# Reading a nanobody interface, edit by edit

The starting design is a nanobody of 121 residues, modelled against a HlyD family secretion protein from Rhodobacterales, or possibly one domain of it.

Target sequence: MLFDPEPGETVQKLMSVTLAEFETGVARLTGAAAVSTGAVYDLSPAAAGKPVTAHFVPQPDAVLGGLVRLPRVQVTLDLRALDKDARAGFVLQFDRVFQRGGG

Starting nanobody: QVQLVESGGGLVQAGGSLRLSCAASGYTSNIHILGWFRQAPGKEREGVAAMYTGDGATLYADSVKGRFTISRDKGKNTVYLQMDSLKPEDTATYYCAAIEGFMAEEAKVHWGQGTQVTVSS

Co-folded model of the target and the binder:
Amino acid sequence: MLFDPEPGETVQKLMSVTLAEFETGVARLTGAAAVSTGAVYDLSPAAAGKPVTAHFVPQPDAVLGGLVRLPRVQVTLDLRALDKDARAGFVLQFDRVFQRGGG
Amino acid sequence: QVQLVESGGGLVQAGGSLRLSCAASGYTSNIHILGWFRQAPGKEREGVAAMYTGDGATLYADSVKGRFTISRDKGKNTVYLQMDSLKPEDTATYYCAAIEGFMAEEAKVHWGQGTQVTVSS
């Protein structure tokens, strides 16, 4: 068996985001309306045209105190088309677009 | 960071009313849900009322529907819980909660220190 992708070539994130919020964030990241096929989002505009994608997979909600439902989504970034330094830079950019807490 | 300070708790007779306030300070821009939870001795913390900051939609526990109202001051970072027709079973420590939506990380829940509500029969 050949090597699996390195850590960082495929990045999984558990996000607390609705579909609408996710698409808004994708648009901010790429500078264009979100483009997807089968829950796989094209992020290439944010990666100098290289084929980078995000796969959006809803998970069961977390329920806080028996009342508040928190959305949970597994987002998988496919960064295999980027070299090591570009992957790190892309993930930082992604995180800044989607994470606004704590300054 | 988000800091939450509750006030308005106290001792009240059954049938009475109280209004709890929660002042939120710090970086509040990523707060998606504001809510009130309560915990009585020997019980797990339960949700009482919550409000989505985007569209203002509200949720209530069945045990408080029609008696409690959550609201938010549009011009201030303050959320309220109006509690009417109080019953002894509403006795608990009431906590304000602010729930962040961290799109790249797990959601974070910020809790206040709590305010005691005691309803005597």
């Amino acid at each position: 068996m050949l090597f699996d992708p390195e850590p960082g070539e495929t990045v999984q994130k558990l996000m607390s985001v609705t579909l609408a919020e996710f698409e808004t964030g994708v648009a901010r990241l790429t500078g264009a309306a979100a483009v997807s096929t089968g829950a796989v989002y094209d992020l290439s505009p944010a990666a100098a045209g290289k084929p980078v994608t995000a796969h959006f997979v809803p998970q069961p909600d977390a329920v806080l105190g028996g009342l508040v439902r928190l959305p949970r989504v597994q987002v998988t970034l496919d960064l295999r088309a980027l070299d090591k330094d570009a992957r790190a830079g892309f993930v930082l950019q992604f995180d800044r677009v989607f994470q606004r807490g704590g300054g | 960071q988000v800091q939450l300070v509750e006030s308005g708790g106290g001792l009240v007779q059954a049938g009475g009313s109280l209004r709890l306030s929660c002042a939120a300070s710090g970086y509040t821009s990523n707060i998606h849900i504001l809510g009130w939870f309560r915990q009585a001795p020997g019980k797990e913390r339960e949700g009482v009322a919550a409000m989505y900051t985007g569209d203002g939609a509200t949720l209530y526990a069945d045990s408080v529907k029609g008696r409690f109202t959550i609201s938010r001051d549009k011009g201030k970072n303050t959320v309220y819980l109006q509690m009417d027709s109080l019953k002894p079973e509403d006795t608990a420590t009431y906590y304000c909660a602010a729930i962040e939506g961290f799109m790249a990380e797990e959601a974070k829940v910020h809790w206040g220190q709590g305010t005691q509500v005691t309803v005597s029969s």

Numbering runs sequentially along each chain rather than by an antibody scheme. Every structure here is predicted, and every verdict on binding is computed from those structures, not measured.

The nanobody's F37, V109 and W111 gather around target L64, and its G47 backbone hydrogen-bonds to target G65. Nearby, I33 in CDR1, L59 in CDR2 and I99 in CDR3 add hydrophobic contacts. CDR3 also reaches target M15, F98 and Q99. Each mutant is built on the current lead, initially this design, and compared with it.

## I33R, L59K and V109I

The binder's I33, L59 and V109 rest against target V68, L67 and L64, respectively. Can these edits be regarded as beneficial for predicted engagement?

Result: No, they are detrimental. No reliable pose emerges, so new contacts are unknown. Long, charged side chains probably suit this greasy strand surface poorly.

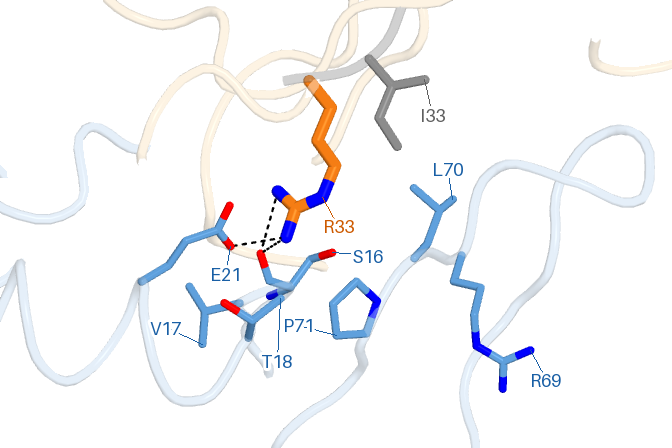
I33R near target R69, L70 and P71, with the old side chain gray, the new one orange and target residues blue. Here and below, any dashes link polar atoms that lie close in one sampled model; the discussion ignores those that don't recur across predictions.

## I33F, Y52M and L59T

The binder's I33 and L59 meet target V68 and L67, while Y52 in CDR2 grazes target R69. Is this mutant predicted to retain less affinity?

Result: Yes, it retains less. Again the pose is uncertain. Phenylalanine may be too bulky, or threonine too small and polar.

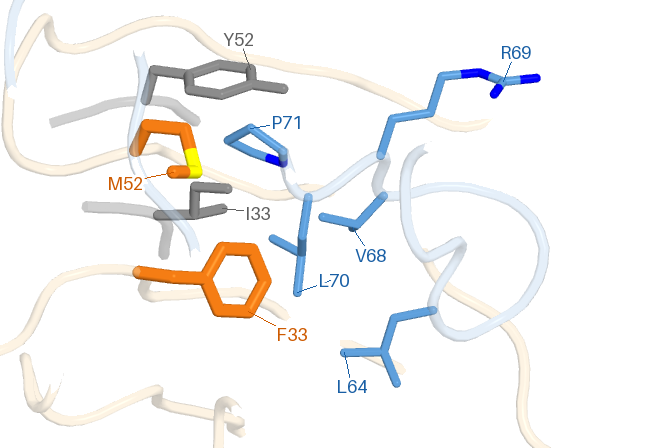
I33F and Y52M near target V68, R69 and L70.

## N30T, G101E and E106R

The binder's N30 in CDR1 brushes target R100 and G101. In CDR3, G101 and E106 skim target S16 and L14. What consequence would you predict?

Result: Probably no change in engagement. E101 meets target S16 and forms a salt bridge with target R100, while R106 finds no steady partner. A new charge pair need not bring a net gain.

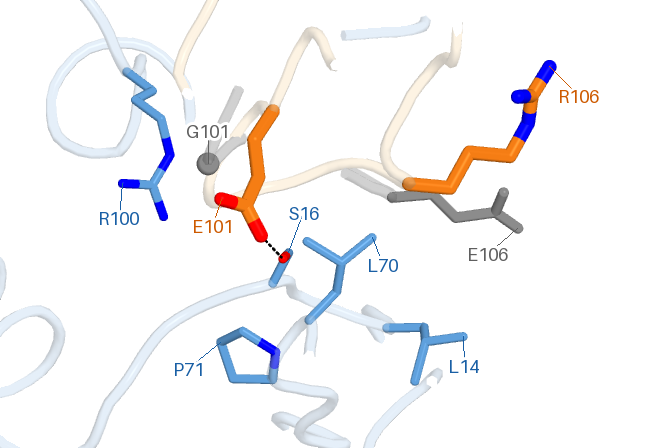
G101E and E106R near target L14, S16 and R100.

## S29N, F102D and M103V

The binder's S29 in CDR1 grazes target R100, F102 leans on target Q99, and M103 contacts target M15 and F98. Is this mutant expected to bind worse?

Result: No, it is about equivalent. D102 still meets target Q99, and V103 touches target V17 and bonds backbone to backbone with target F98. These contacts may compensate for those lost.

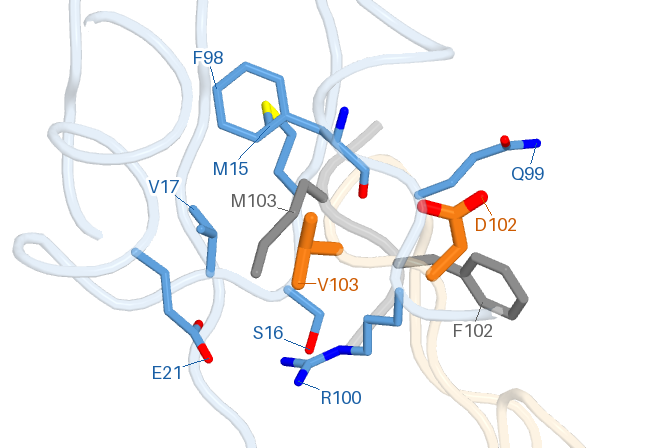
M103V and F102D near target V17, F98 and Q99.

## I33V and F102W

The binder's I33 sits against target V68, and F102 against target Q99. Would these edits make the modelled complex more or less stable?

Result: About equally stable. The shorter V33 hardly reaches target V68, and W102 lies against target E21 instead of Q99. Both residues stay hydrophobic, which may explain the tolerance.

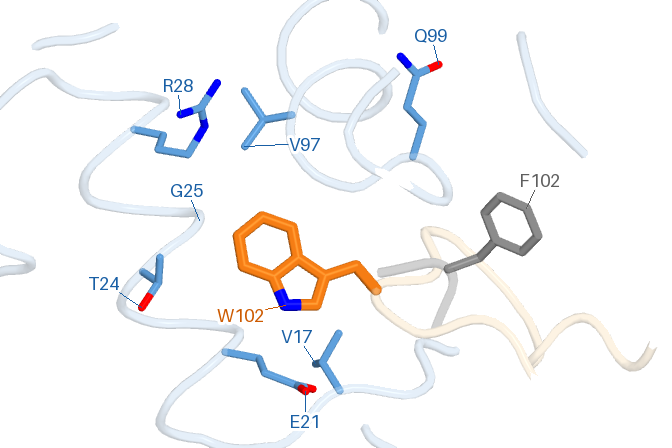
F102W near target V17, E21 and Q99.

## G101R and M103G

The binder's G101 only skims target S16, whereas M103 lies against target M15 and F98. Is this mutant predicted to bind more strongly?

Result: Yes, it appears stronger and becomes the current lead. R101 hydrogen-bonds to target S16, forms a salt bridge with target E21 and rests on target P71. G103 makes only light contact, while the binder's E106 gains a backbone bond to target L14. Arginine plausibly anchors the loop and glycine lets it settle, though their contributions cannot be separated.

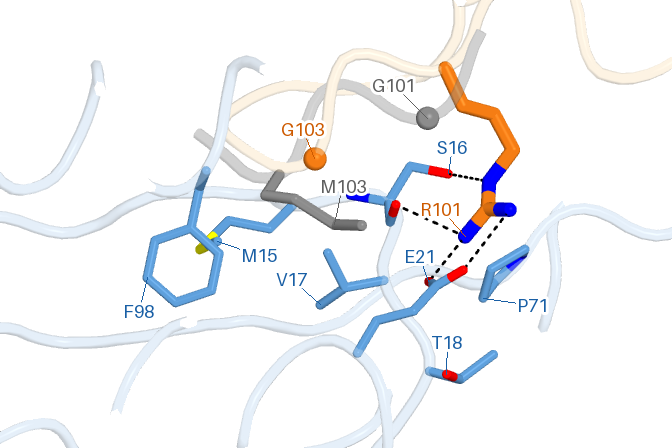
M103G and G101R near target S16, E21, P71 and F98.

## N30G and E105R

The binder's N30 brushes target R100 and G101, and E105 in CDR3 now bonds backbone to backbone with target S16. Can we expect a benefit?

Result: No, the edits look inconsequential. G30 remains peripheral and R105 keeps the bond, probably because a main-chain contact can survive a reversal of side-chain charge.

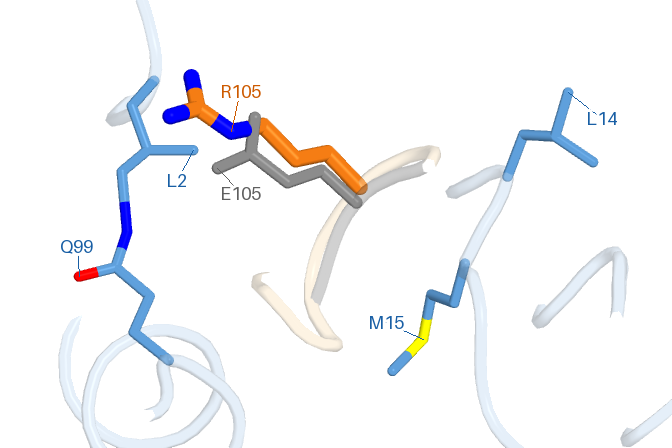
E105R near target L14, M15 and Q99.

## H32D, G56D and F102N

The binder's H32 in CDR1 and G56 in CDR2 have no steady partners, and F102 now only grazes target F98, Q99 and G102. Does this mutant retain less predicted affinity?

Result: No, it holds more, and all three edits carry forward. N102 and the binder's A104 both settle against target Q99, perhaps because the smaller residue lets the loop approach. Neither aspartate makes steady contact, so their role is unexplained.

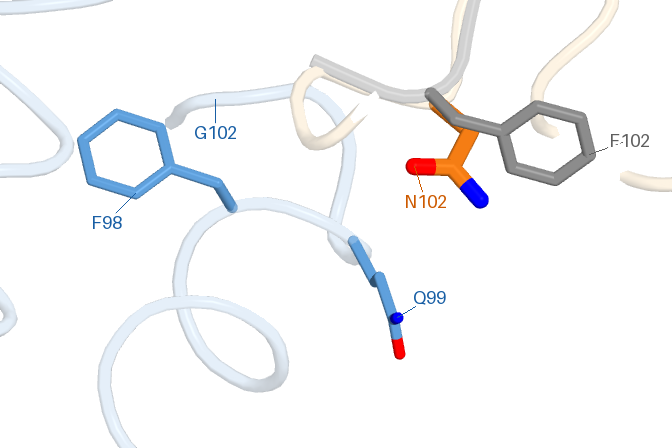
F102N near target F98, Q99 and G102.

## N102F, G103F and E106P

The binder's N102 meets target Q99, and G103 lightly touches target M15 to V17 and F98. E106 holds target L14 and forms a salt bridge with target R72. What do you predict for engagement?

Result: Probably weaker engagement. F103 spreads across target V17, E21, F98 and R100, but F102 and A104 lose target Q99. P106 still touches target L14, without the backbone bond or salt bridge. Bulk at 103 may displace its neighbors.

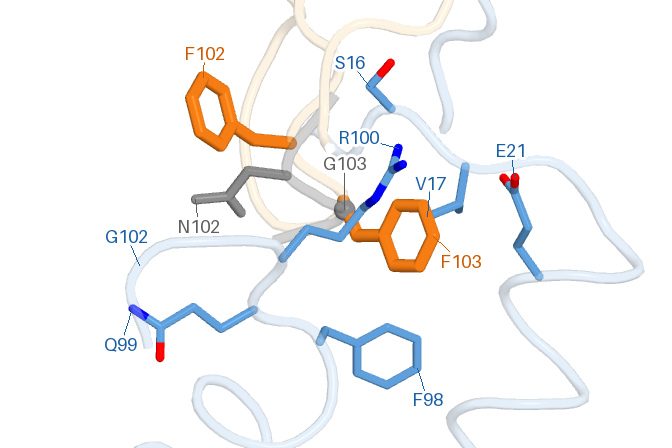
G103F and N102F near target V17, E21, F98 and R100.

## L59M and G103A

The binder's L59 rests on target L67, and G103 sits lightly beside target V17 and F98. Is this mutant worse in the prediction?

Result: Yes, it is worse. Yet M59 adds target V68, and A103 meets target V17 and bonds to the target F98 backbone. These contacts do not explain the loss, although reduced loop flexibility might.

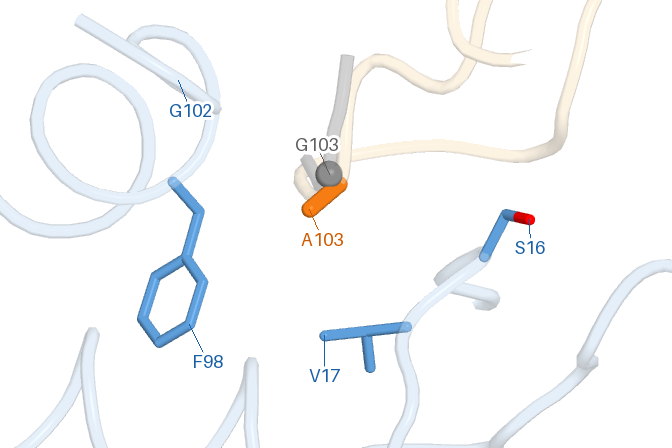
G103A near target S16, V17 and F98.

## R101K, N102Y and A107P

The binder's R101 engages target S16, E21 and P71, N102 meets target Q99, and A107 in CDR3 skims target S16 and L70. Would the modelled complex become more or less stable?

Result: Much less stable. K101 keeps the salt bridge but loses target P71 and the hydrogen bond to target S16. Y102 stays on target Q99. P107 presses against target S16 and L70, and the binder's E105 loses its backbone bond, suggesting a distorted loop.

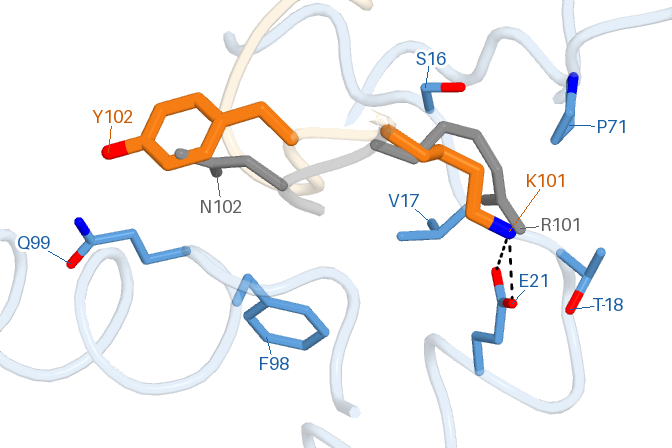
R101K and N102Y near target S16, E21, P71 and Q99.

## G103D, A104Q and E106G

The binder's G103 grazes target V17 and F98, A104 rests against target F98 and Q99, and E106 engages target L14 and R72. Is stronger binding predicted?

Result: No, it appears weaker. Q104 hydrogen-bonds to target D95, but D103 merely brushes target L14, and G106 keeps only its backbone bond. The binder's R101 loses target P71 and N102 loses target Q99, so the loop seems to shift.

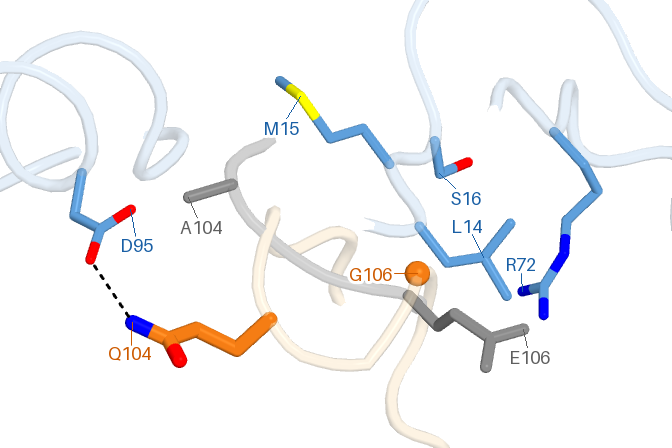
A104Q and E106G near target L14, R72 and D95, with the old binder laid onto the new pose.

## R101K, N102Y and E105T

The binder's R101 and E105 both hydrogen-bond to the target S16 backbone, and N102 lies against target Q99. Can these edits be regarded as beneficial in the model?

Result: No, they are detrimental. T105 keeps its bond, and K101 keeps target E21 and P71 but again lacks arginine's hydrogen bond. Y102 and A104 leave target Q99. These losses apparently outweigh a new salt bridge from the binder's D32 to target R100.

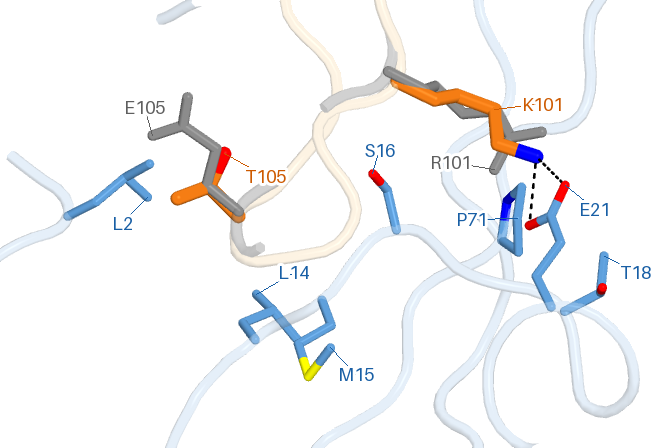
R101K and E105T near target S16, E21 and P71.

## N30S, G103D and A104V

The binder's N30 grazes target Q99, G103 lies near target V17, and A104 contacts target F98 and Q99. Is less affinity expected?

Result: Yes, far less. V104 adds contact with target D95, but N102 loses target Q99. D103 sits against target V17 and F98, close to the like charge of target E21, where repulsion probably contributes.

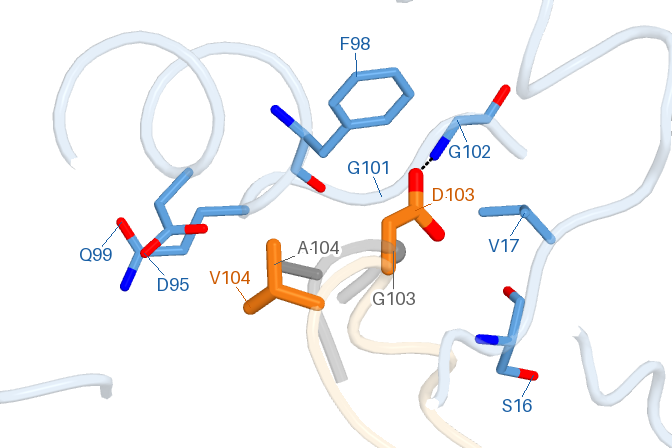
A104V and G103D near target V17, D95, F98 and Q99.

## R101H and E106S

The binder's R101 and E106 form salt bridges with target E21 and R72, respectively. What consequence would you predict for these edits?

Result: Probably much weaker engagement. H101 still hydrogen-bonds to target S16 but loses target E21 and P71, and S106 only skims target L14 and S16. Histidine, shorter and mostly neutral, seems a poor substitute for arginine.

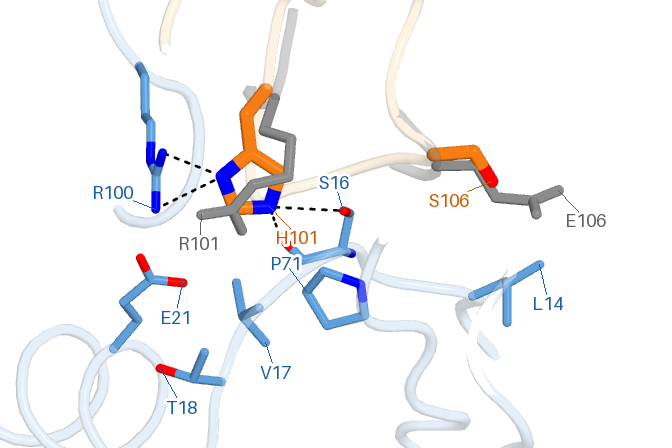
R101H and E106S near target L14, S16, E21 and P71.

## R101Y, N102S and G103M

The binder's R101 ties together target S16, E21 and P71, N102 meets target Q99, and G103 brushes target F98. Is this mutant expected to bind worse?

Result: Yes, far worse. Y101 lies on target L70 and P71, S102 leaves target Q99, and M103 covers target V17, E21, F98 and R100. The added packing apparently cannot replace arginine's polar contacts.

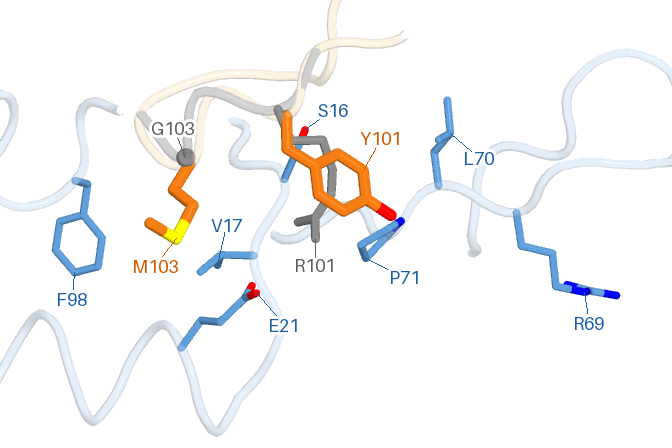
R101Y and G103M near target E21, L70, P71 and F98.

## N102F, E106P and K108S

The binder's N102 meets target Q99, E106 engages target L14 and R72, and K108 in CDR3 has no steady partner. Would the modelled complex be more or less stable?

Result: Much more stable, and this mutant becomes the current lead. F102 nestles among target V17, E21, F98, Q99, G102 and G103. S108 and the backbones of F102 and P106 hydrogen-bond to target R100, while P106 still touches target L14. R101 now bonds to target S16 through its own backbone.

N102F and E106P fared worse alongside G103F, so context matters. Keeping glycine may leave room for the ring at 102, and serine may help secure target R100, but neither effect is isolated.

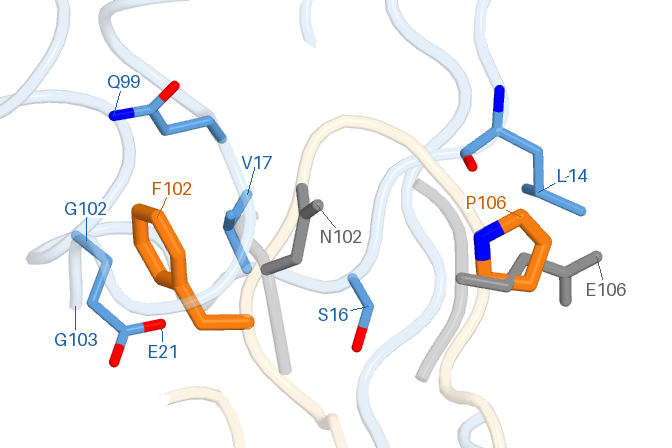
N102F and E106P near target L14, V17, E21 and Q99.

## What the predictions favor

That last mutant is the best overall, with a confidently modelled interface and far better predicted binding than the start. It carries H32D, G56D, G101R, M103G, E106P and K108S, with position 102 back to phenylalanine.

Final nanobody: QVQLVESGGGLVQAGGSLRLSCAASGYTSNIDILGWFRQAPGKEREGVAAMYTGDDATLYADSVKGRFTISRDKGKNTVYLQMDSLKPEDTATYYCAAIERFGAEPASVHWGQGTQVTVSS

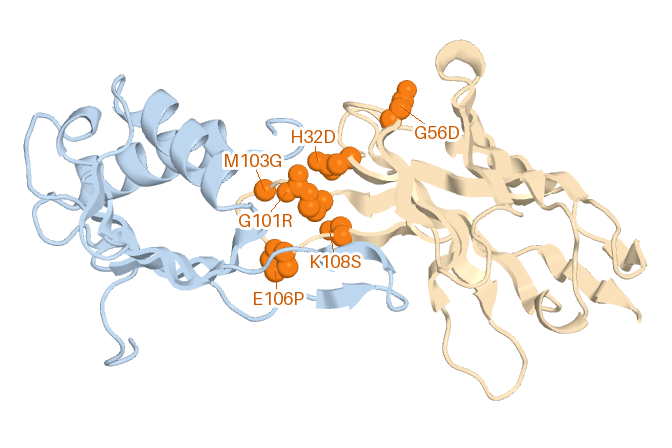
The final complex, with the target pale blue, the binder pale orange and side chains that differ from the start as orange spheres.

The predictions favor hydrophobic binder residues at 33, 37, 59, 99, 109 and 111, covering target L64 to V68. In CDR3, they favor arginine at 101 to span target E21 and P71, and a small G103 and A104 whose backbones pair with target S16 and F98. Phenylalanine at 102 does best together with P106 and S108, when the loop and its E105 close around target R100.

Avoid charge on the hydrophobic patch, replacements for R101, and bulk or acid at 103. These lessons come from combined edits, so the predictions support the whole arrangement more firmly than any single residue.